A proline at the start of a short helix offered a small nonpolar landmark on the target, a nuclear transport factor 2 family protein from Pseudonocardia. Against it lay a helical minibinder of 84 residues. All structures and binding effects described here were computed, not measured.

Target sequence: MTDEPIRTFLDALHSGDPERMQAVLADDVVLNSPILDDPIIGSGPATAVLGLLSSIIDDLTFGEVLTGEVHVAVHLTGTVDAHPIEAVDHLEFDPAGRVRTMTVLARPLAAVVALQNRLAPTLGAPALALVPEGAGGAGASA

Starting binder: SREEVSAFAKFLEKVRSGGFSSEEQMELLSEKLEKLRAQRAEVKEELKKNGGSSDLKKRINALWAMIFVIEEWLERLEAEEAAQ

This is the structural model for those sequences.
Amino acid sequence: MTDEPIRTFLDALHSGDPERMQAVLADDVVLNSPILDDPIIGSGPATAVLGLLSSIIDDLTFGEVLTGEVHVAVHLTGTVDAHPIEAVDHLEFDPAGRVRTMTVLARPLAAVVALQNRLAPTLGAPALALVPEGAGGAGASA
Amino acid sequence: SREEVSAFAKFLEKVRSGGFSSEEQMELLSEKLEKLRAQRAEVKEELKKNGGSSDLKKRINALWAMIFVIEEWLERLEAEEAAQ
Repeated sequence: MTDEPIRTFLDALHSGDPERMQAVLADDVVLNSPILDDPIIGSGPATAVLGLLSSIIDDLTFGEVLTGEVHVAVHLTGTVDAHPIEAVDHLEFDPAGRVRTMTVLARPLAAVVALQNRLAPTLGAPALALVPEGAGGAGASA
Repeated sequence: SREEVSAFAKFLEKVRSGGFSSEEQMELLSEKLEKLRAQRAEVKEELKKNGGSSDLKKRINALWAMIFVIEEWLERLEAEEAAQ
């Protein structure tokens, strides 16, 4: 893997342009959320979710990029409803240099929950099936 | 902005739970879609002029997501109507 796909993705990410973001995603990209088991599949839905995330997260800041033989990890920080959030985008590129898989890993739990509570009502669609509180097997919810 | 995203979520909840028929839902969603597309066009033009402030970038991304959500909902409603 050359550096060009990584730079193209990072430029798209920094641009804040959803058309550029969609262009760097494979048509059948798989986006794994930090919360839900079911992935988001397809460059259209993935771009919509990533765009909404970027509109909700304040001071989204791009940090260190770690490059392995197959994967790239991008460190990000920001704020959701006054909660600091820290995330890593773990990426795999296809032979054409587009993102084929993106797994978002995020912390701490309070910030991830705040993000979840923003996404579910805002999207208005079940592309992300968010289940607040009580995800632990006891079945209680607030 | 977060305010625009929050207002959109409230609009969607109103359409979902307001007791509207499928036809009324399609009409409300189509009206909102036209407004959002016009707003997206305006923001795209402003981005060309101003080089892309953080606020404009957030706004275009929110509009892109909002439009996608409505288009998907309309497609489902249209598919359901055609299957009748």

The proline was target P18. From binder helix 3, I60 and W64 rested on it, while N61, A65 and F68 lined the target helix running from G44 to I56. Binder helix 1 reached target L52, P121 and T122, and binder R2 and K58 both paired with target D58. Each step edited the template, meaning the best design so far.

In step 1, grafting N61K onto the template greatly loosened its predicted grip. Binder N61 had hydrogen-bonded to the backbone of target G16 and lain against G51. The variant had no reliable pose, so the lysine's contacts could not be read, and the edit was dropped.

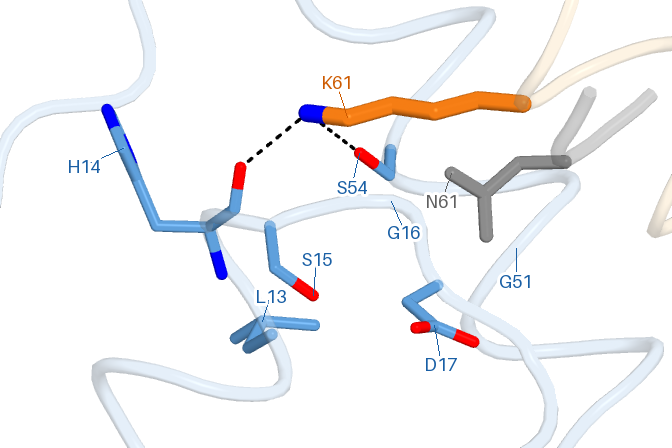
N61K near target G16, G51 and S54, with the old side chain gray, the new one orange and target residues blue. Here and below, any dashes link polar atoms that lie close in one sampled model; a bond that most other predictions lack is treated as absent in the text.

In step 2, I60V/W64F/A65G probably boosted affinity, according to the model. On binder helix 3, V60 kept the contact with target P18. F64 also held P18, but lay against T47 and A48 where tryptophan had touched E19, and G65 largely withdrew from A48 and L52. Elsewhere, binder S6 gained a hydrogen bond to target R118, while binder K44 lost its salt bridge to E19. Smaller side chains may have let the helices settle together, though no edit was isolated. All three entered the template.

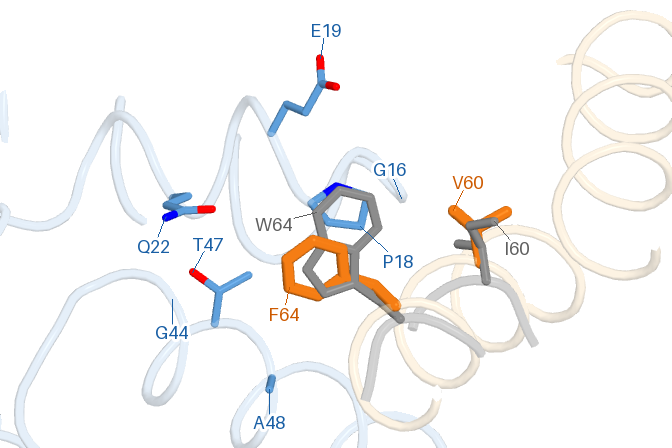
W64F and I60V near target P18, E19, T47 and A48.

In step 3, K58Y was a large setback for predicted binding. Binder K58, on helix 3, had packed against target S54, and the tyrosine variant found no dependable placement. A rigid, uncharged ring may have been a poor substitute for a flexible cation near target D58.

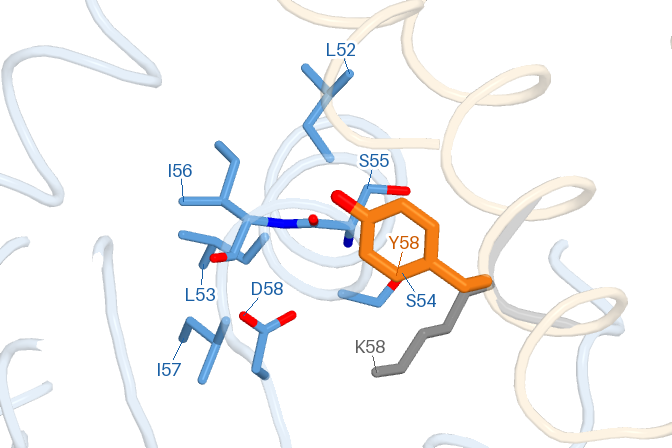
K58Y, laid onto the template's pose, near target S54, S55 and D58.

In step 4, the N61K/M66A variant was expected to bind far less tightly than the template. Binder K61 retained target G51, added G16 and P18, and hydrogen-bonded to S54, while position 66 only grazed L52 with either side chain. These contacts did not explain the loss, and the pair was discarded.

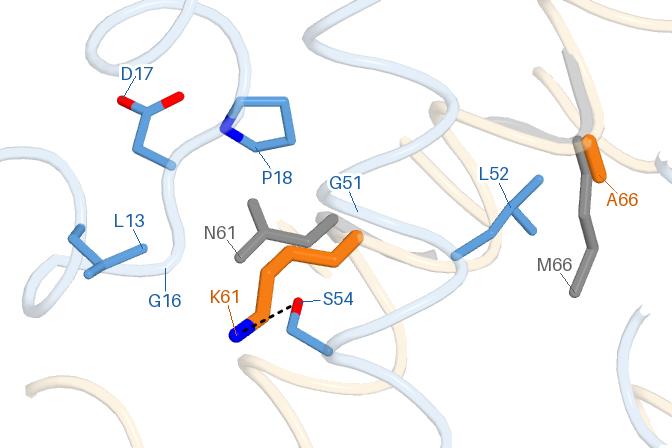
N61K and M66A near target G16, P18, G51, L52 and S54.

In step 5, adding R16M/F64M sharply weakened the modelled grip. Binder R16, on helix 1, had hydrogen-bonded to the backbone of target P121, and F64 had covered P18, T47 and A48. No credible pose emerged. Methionine could supply neither the arginine's hydrogen bond nor the ring's flat face, so either edit could have been responsible.

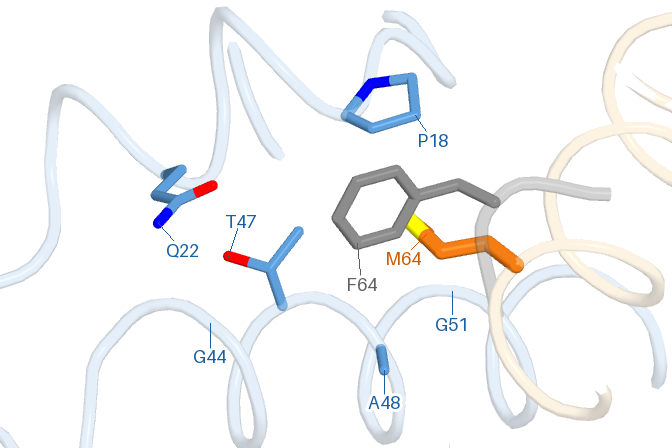
F64M near target P18, T47 and A48.

In step 6, the model indicated that L12F/K58L/A62S probably lowered affinity by a wide margin. Binder L12 had rested on target T122, K58 on S54, and A62 had skimmed G51, L52 and S55. The variant could not be placed with confidence. Losing the charge at binder position 58 was again a plausible cause, although the other edits clouded that inference.

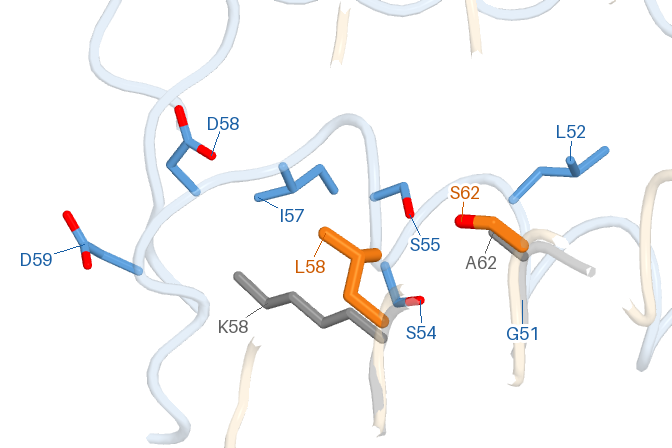
K58L and A62S, laid onto the template's pose, near target G51, L52, S55 and D58.

In step 7, M66L was an improvement for predicted binding. Methionine on binder helix 3 had scarcely reached target L52, whereas leucine packed against it. Binder K58 also moved from target S54 to S55, regaining a salt bridge with D58 and a hydrogen bond to the backbone of I57. The branched side chain probably fitted this nonpolar spot better, and it was carried forward.

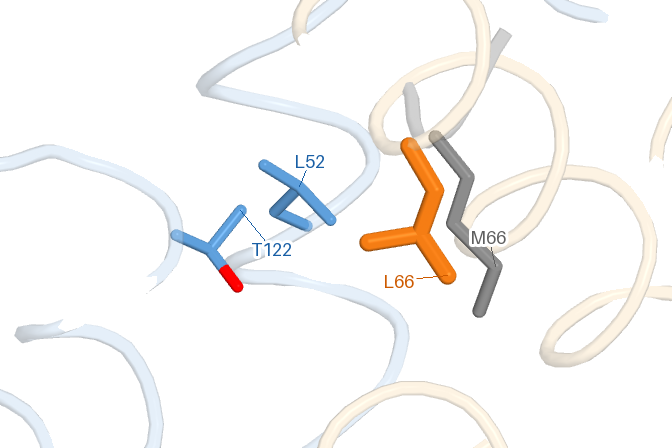
M66L near target L52 and T122.

In step 8, the R2K/S22I variant was expected to bind about as well as the template. On binder helix 1, K2 preserved the arginine's packing on target I56 and R118 and its salt bridge to D58. It avoided the close approach of like charges at R118, without evident benefit. Binder position 22 made no lasting contact, and neither edit was kept.

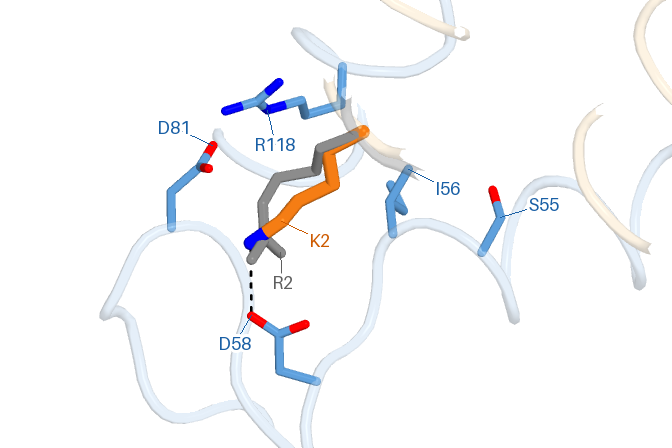
R2K near target I56, D58 and R118.

In step 9, grafting L12F/F64I onto the template loosened its computed grip considerably. Binder position 12 only brushed target P121 and T122, before and after. I64 held P18 and A48 but lost T47, and binder V5, K57 and V60 lost their packing on target I56, G16 and P18, respectively. Isoleucine, which is narrower than a ring and less suited to helices, may have supported this region poorly, but L12F could also have contributed.

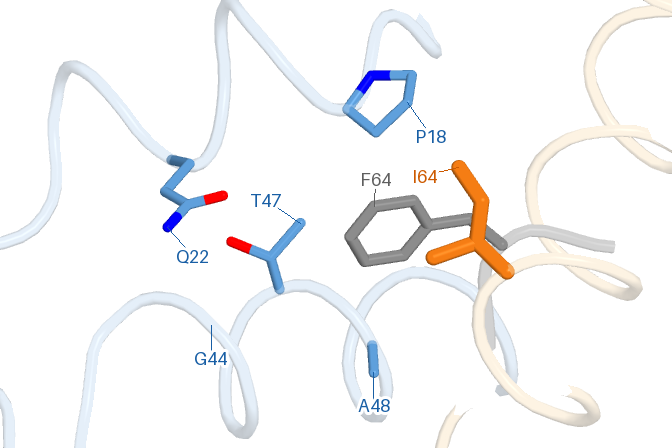
F64I near target P18, T47 and A48.

In step 10, R40Y/F68H probably raised affinity in the model. On binder helix 2, R40 had made no steady contact, whereas Y40 packed on target P18 and hydrogen-bonded to E19. A ring tipped with a hydroxyl seemed well matched to a proline beside an acid. H68 kept target P45 and A48 but gave up G44. Binder K44 gained a salt bridge to target D17 and N61 recovered its bond to G16, while binder S6 and V69 let go of R118 and T122. The edits shared the credit and joined the template together.

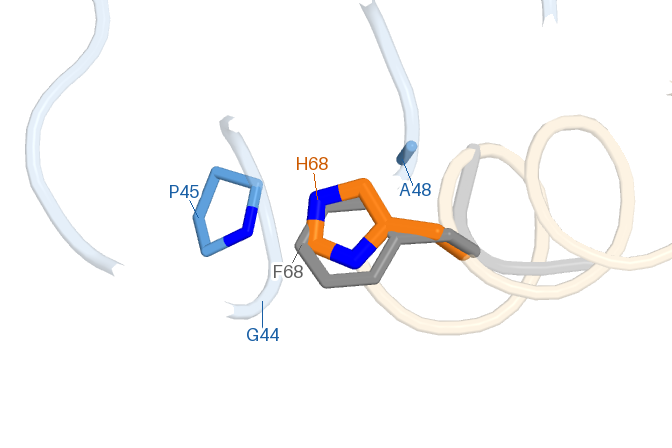
F68H near target G44, P45 and A48.

In step 11, R2K/N61K was a neutral change for predicted binding. Binder K2 still paired with target D58. K61 traded the hydrogen bond to the G16 backbone for one to S54, while packing on G16 and G51. A design carrying this lysine now held its ground, but the template stayed as it was.

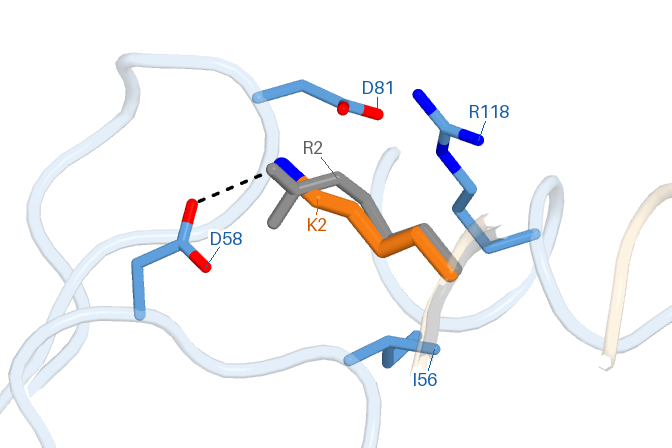
R2K near target I56, D58 and R118.

In step 12, the R2K/R37K/N61K variant was expected to match the template in binding. Binder K61 made the same exchange, and K2 kept its salt bridge, this time with the like charge of target R118 still close. Position 37, on binder helix 2, stayed clear of the target, consistent with the lack of effect.

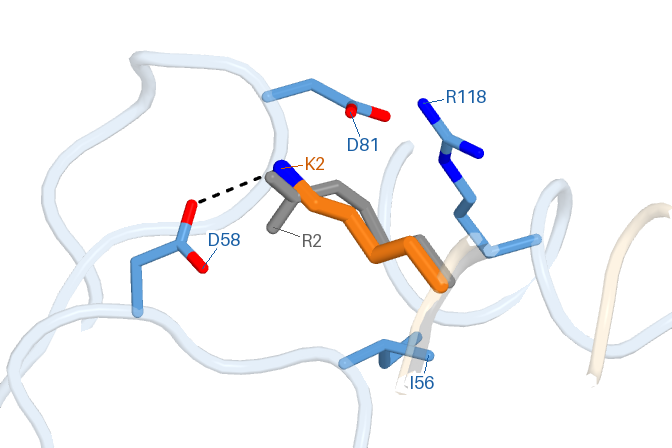
R2K beside target D58, D81 and R118.

In step 13, adding N61K/W73F left the modelled grip essentially unchanged. Binder K61 again bonded to target S54, possibly compensating for the lost backbone bond. Neither ring at binder position 73 engaged the target steadily, although nearby V69 returned to target T122. The pair was not adopted.

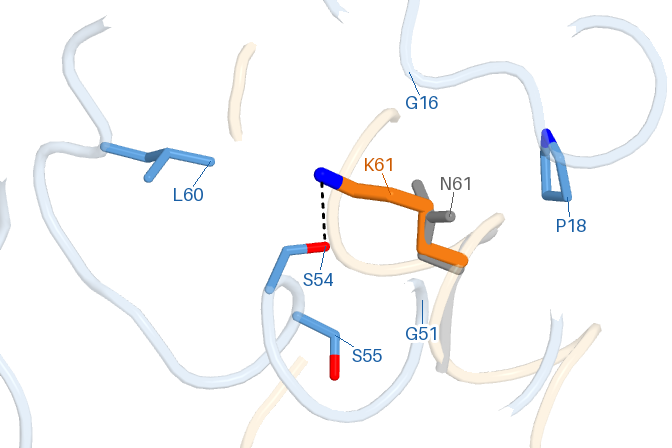
N61K near target G16, G51 and S54.

In step 14, L47Y/V60A/A62S probably did not alter affinity, by the model's estimate. On binder helix 2, L47 had hardly touched target G16, whereas Y47 hydrogen-bonded to the backbone of S15. A60 nearly lost the valine's contact with P18, and S62 remained as marginal as alanine. A gain and a loss may have cancelled, and the template was retained.

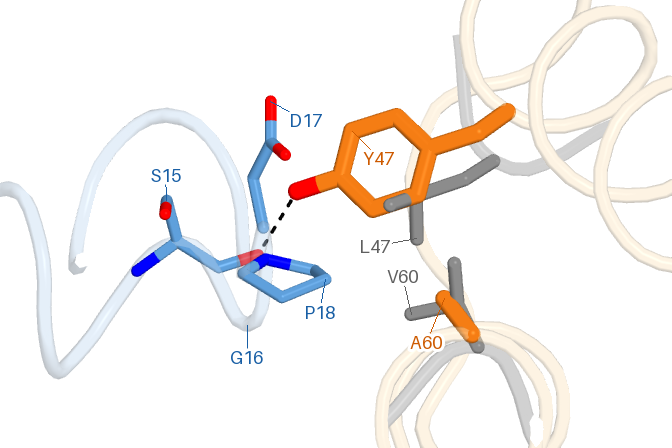
L47Y and V60A near target S15, G16 and P18.

In step 15, E34K was neutral for computed binding. Neither side chain at this position on binder helix 2 made a persistent target contact, so the reversed charge probably lay too far away to matter.

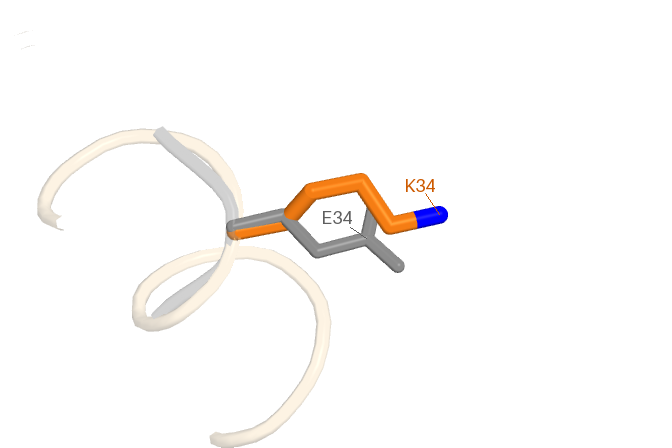
E34K, with no target residue close enough to be drawn.

In step 16, the L28M variant was predicted to bind about as tightly as the template. This exchange of nonpolar residues on binder helix 2 lay outside the interface. The hydrogen bond from binder S6 to target R118 reappeared, but brought no clear advantage.

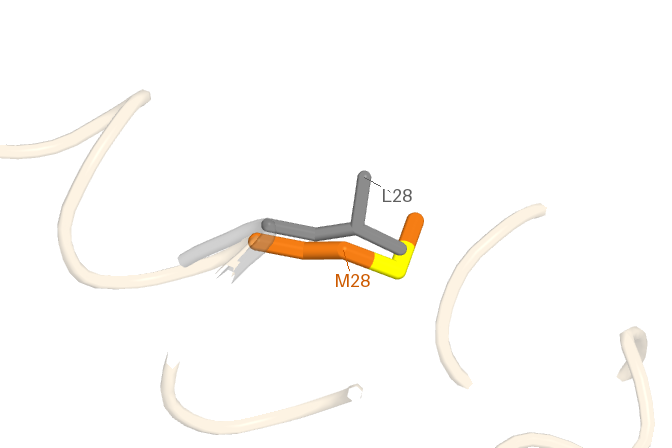
L28M, with no target residue in drawing range.

In step 17, grafting R2K alone onto the template made no clear difference to its predicted grip. Binder K2 reproduced the arginine's contacts with target I56, D58 and R118, suggesting that either long, positive side chain could serve.

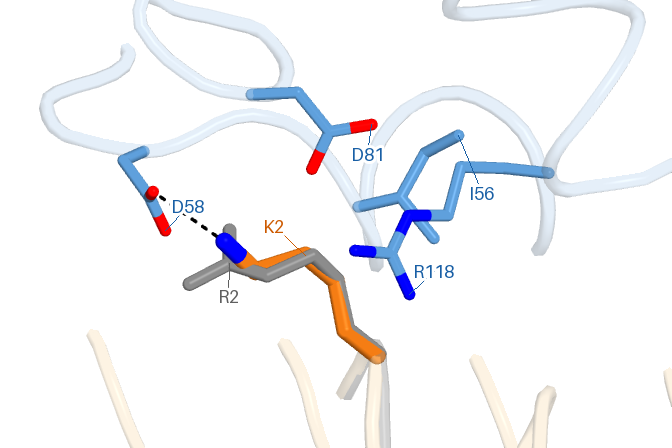
R2K among target I56, D58, D81 and R118.

In step 18, N61K alone probably left modelled affinity where it was. Binder K61 lay on target G16 and G51 and bonded to S54 in place of the G16 backbone. The edit that had been so costly in step 1 was thus tolerated here, though not adopted. The intervening edits had apparently changed what this position could accept, by a route the contacts did not reveal.

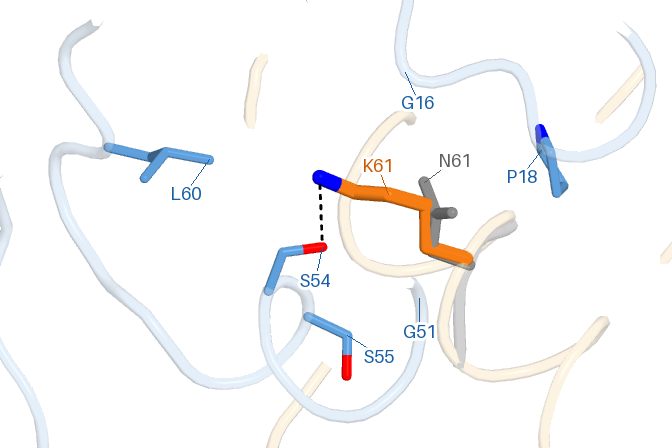
N61K beside target G16, P18, G51 and S54.

The best design was therefore the template from step 10, carrying R40Y/I60V/W64F/A65G/M66L/F68H. It was predicted to bind far better than the starting binder, with a confidently modelled interface.

Final binder: SREEVSAFAKFLEKVRSGGFSSEEQMELLSEKLEKLRAQYAEVKEELKKNGGSSDLKKRVNALFGLIHVIEEWLERLEAEEAAQ

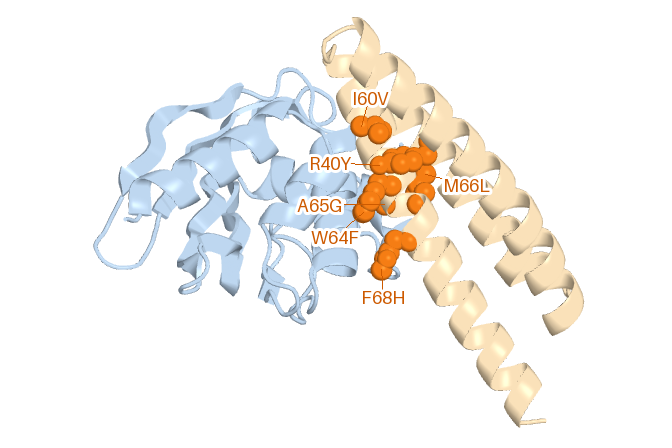
The final complex, with the target pale blue, the binder pale orange and side chains that differ from the start as orange spheres.

The predictions favored a binder that surrounded target P18 with tyrosine at position 40, valine at 60 and phenylalanine at 64, the tyrosine also bonding to E19. Along the neighboring target helix, they favored leucine at binder position 66 against L52, with glycine at 65 and histidine at 68, although only the leucine's benefit was isolated. Positive side chains at binder positions 2 and 58 met target D58, and K44 met D17 and E19. Binder F8, A9 and R16 held the patch at target P121 and T122.

The changes to avoid were replacing binder K58 with an uncharged residue and, less certainly, removing the ring at 64, replacing R16 or enlarging L12, which were tried only in combinations. Asparagine was the safer choice at binder position 61, since lysine was tolerated only on the later template, and edits away from the interface offered no predicted gain.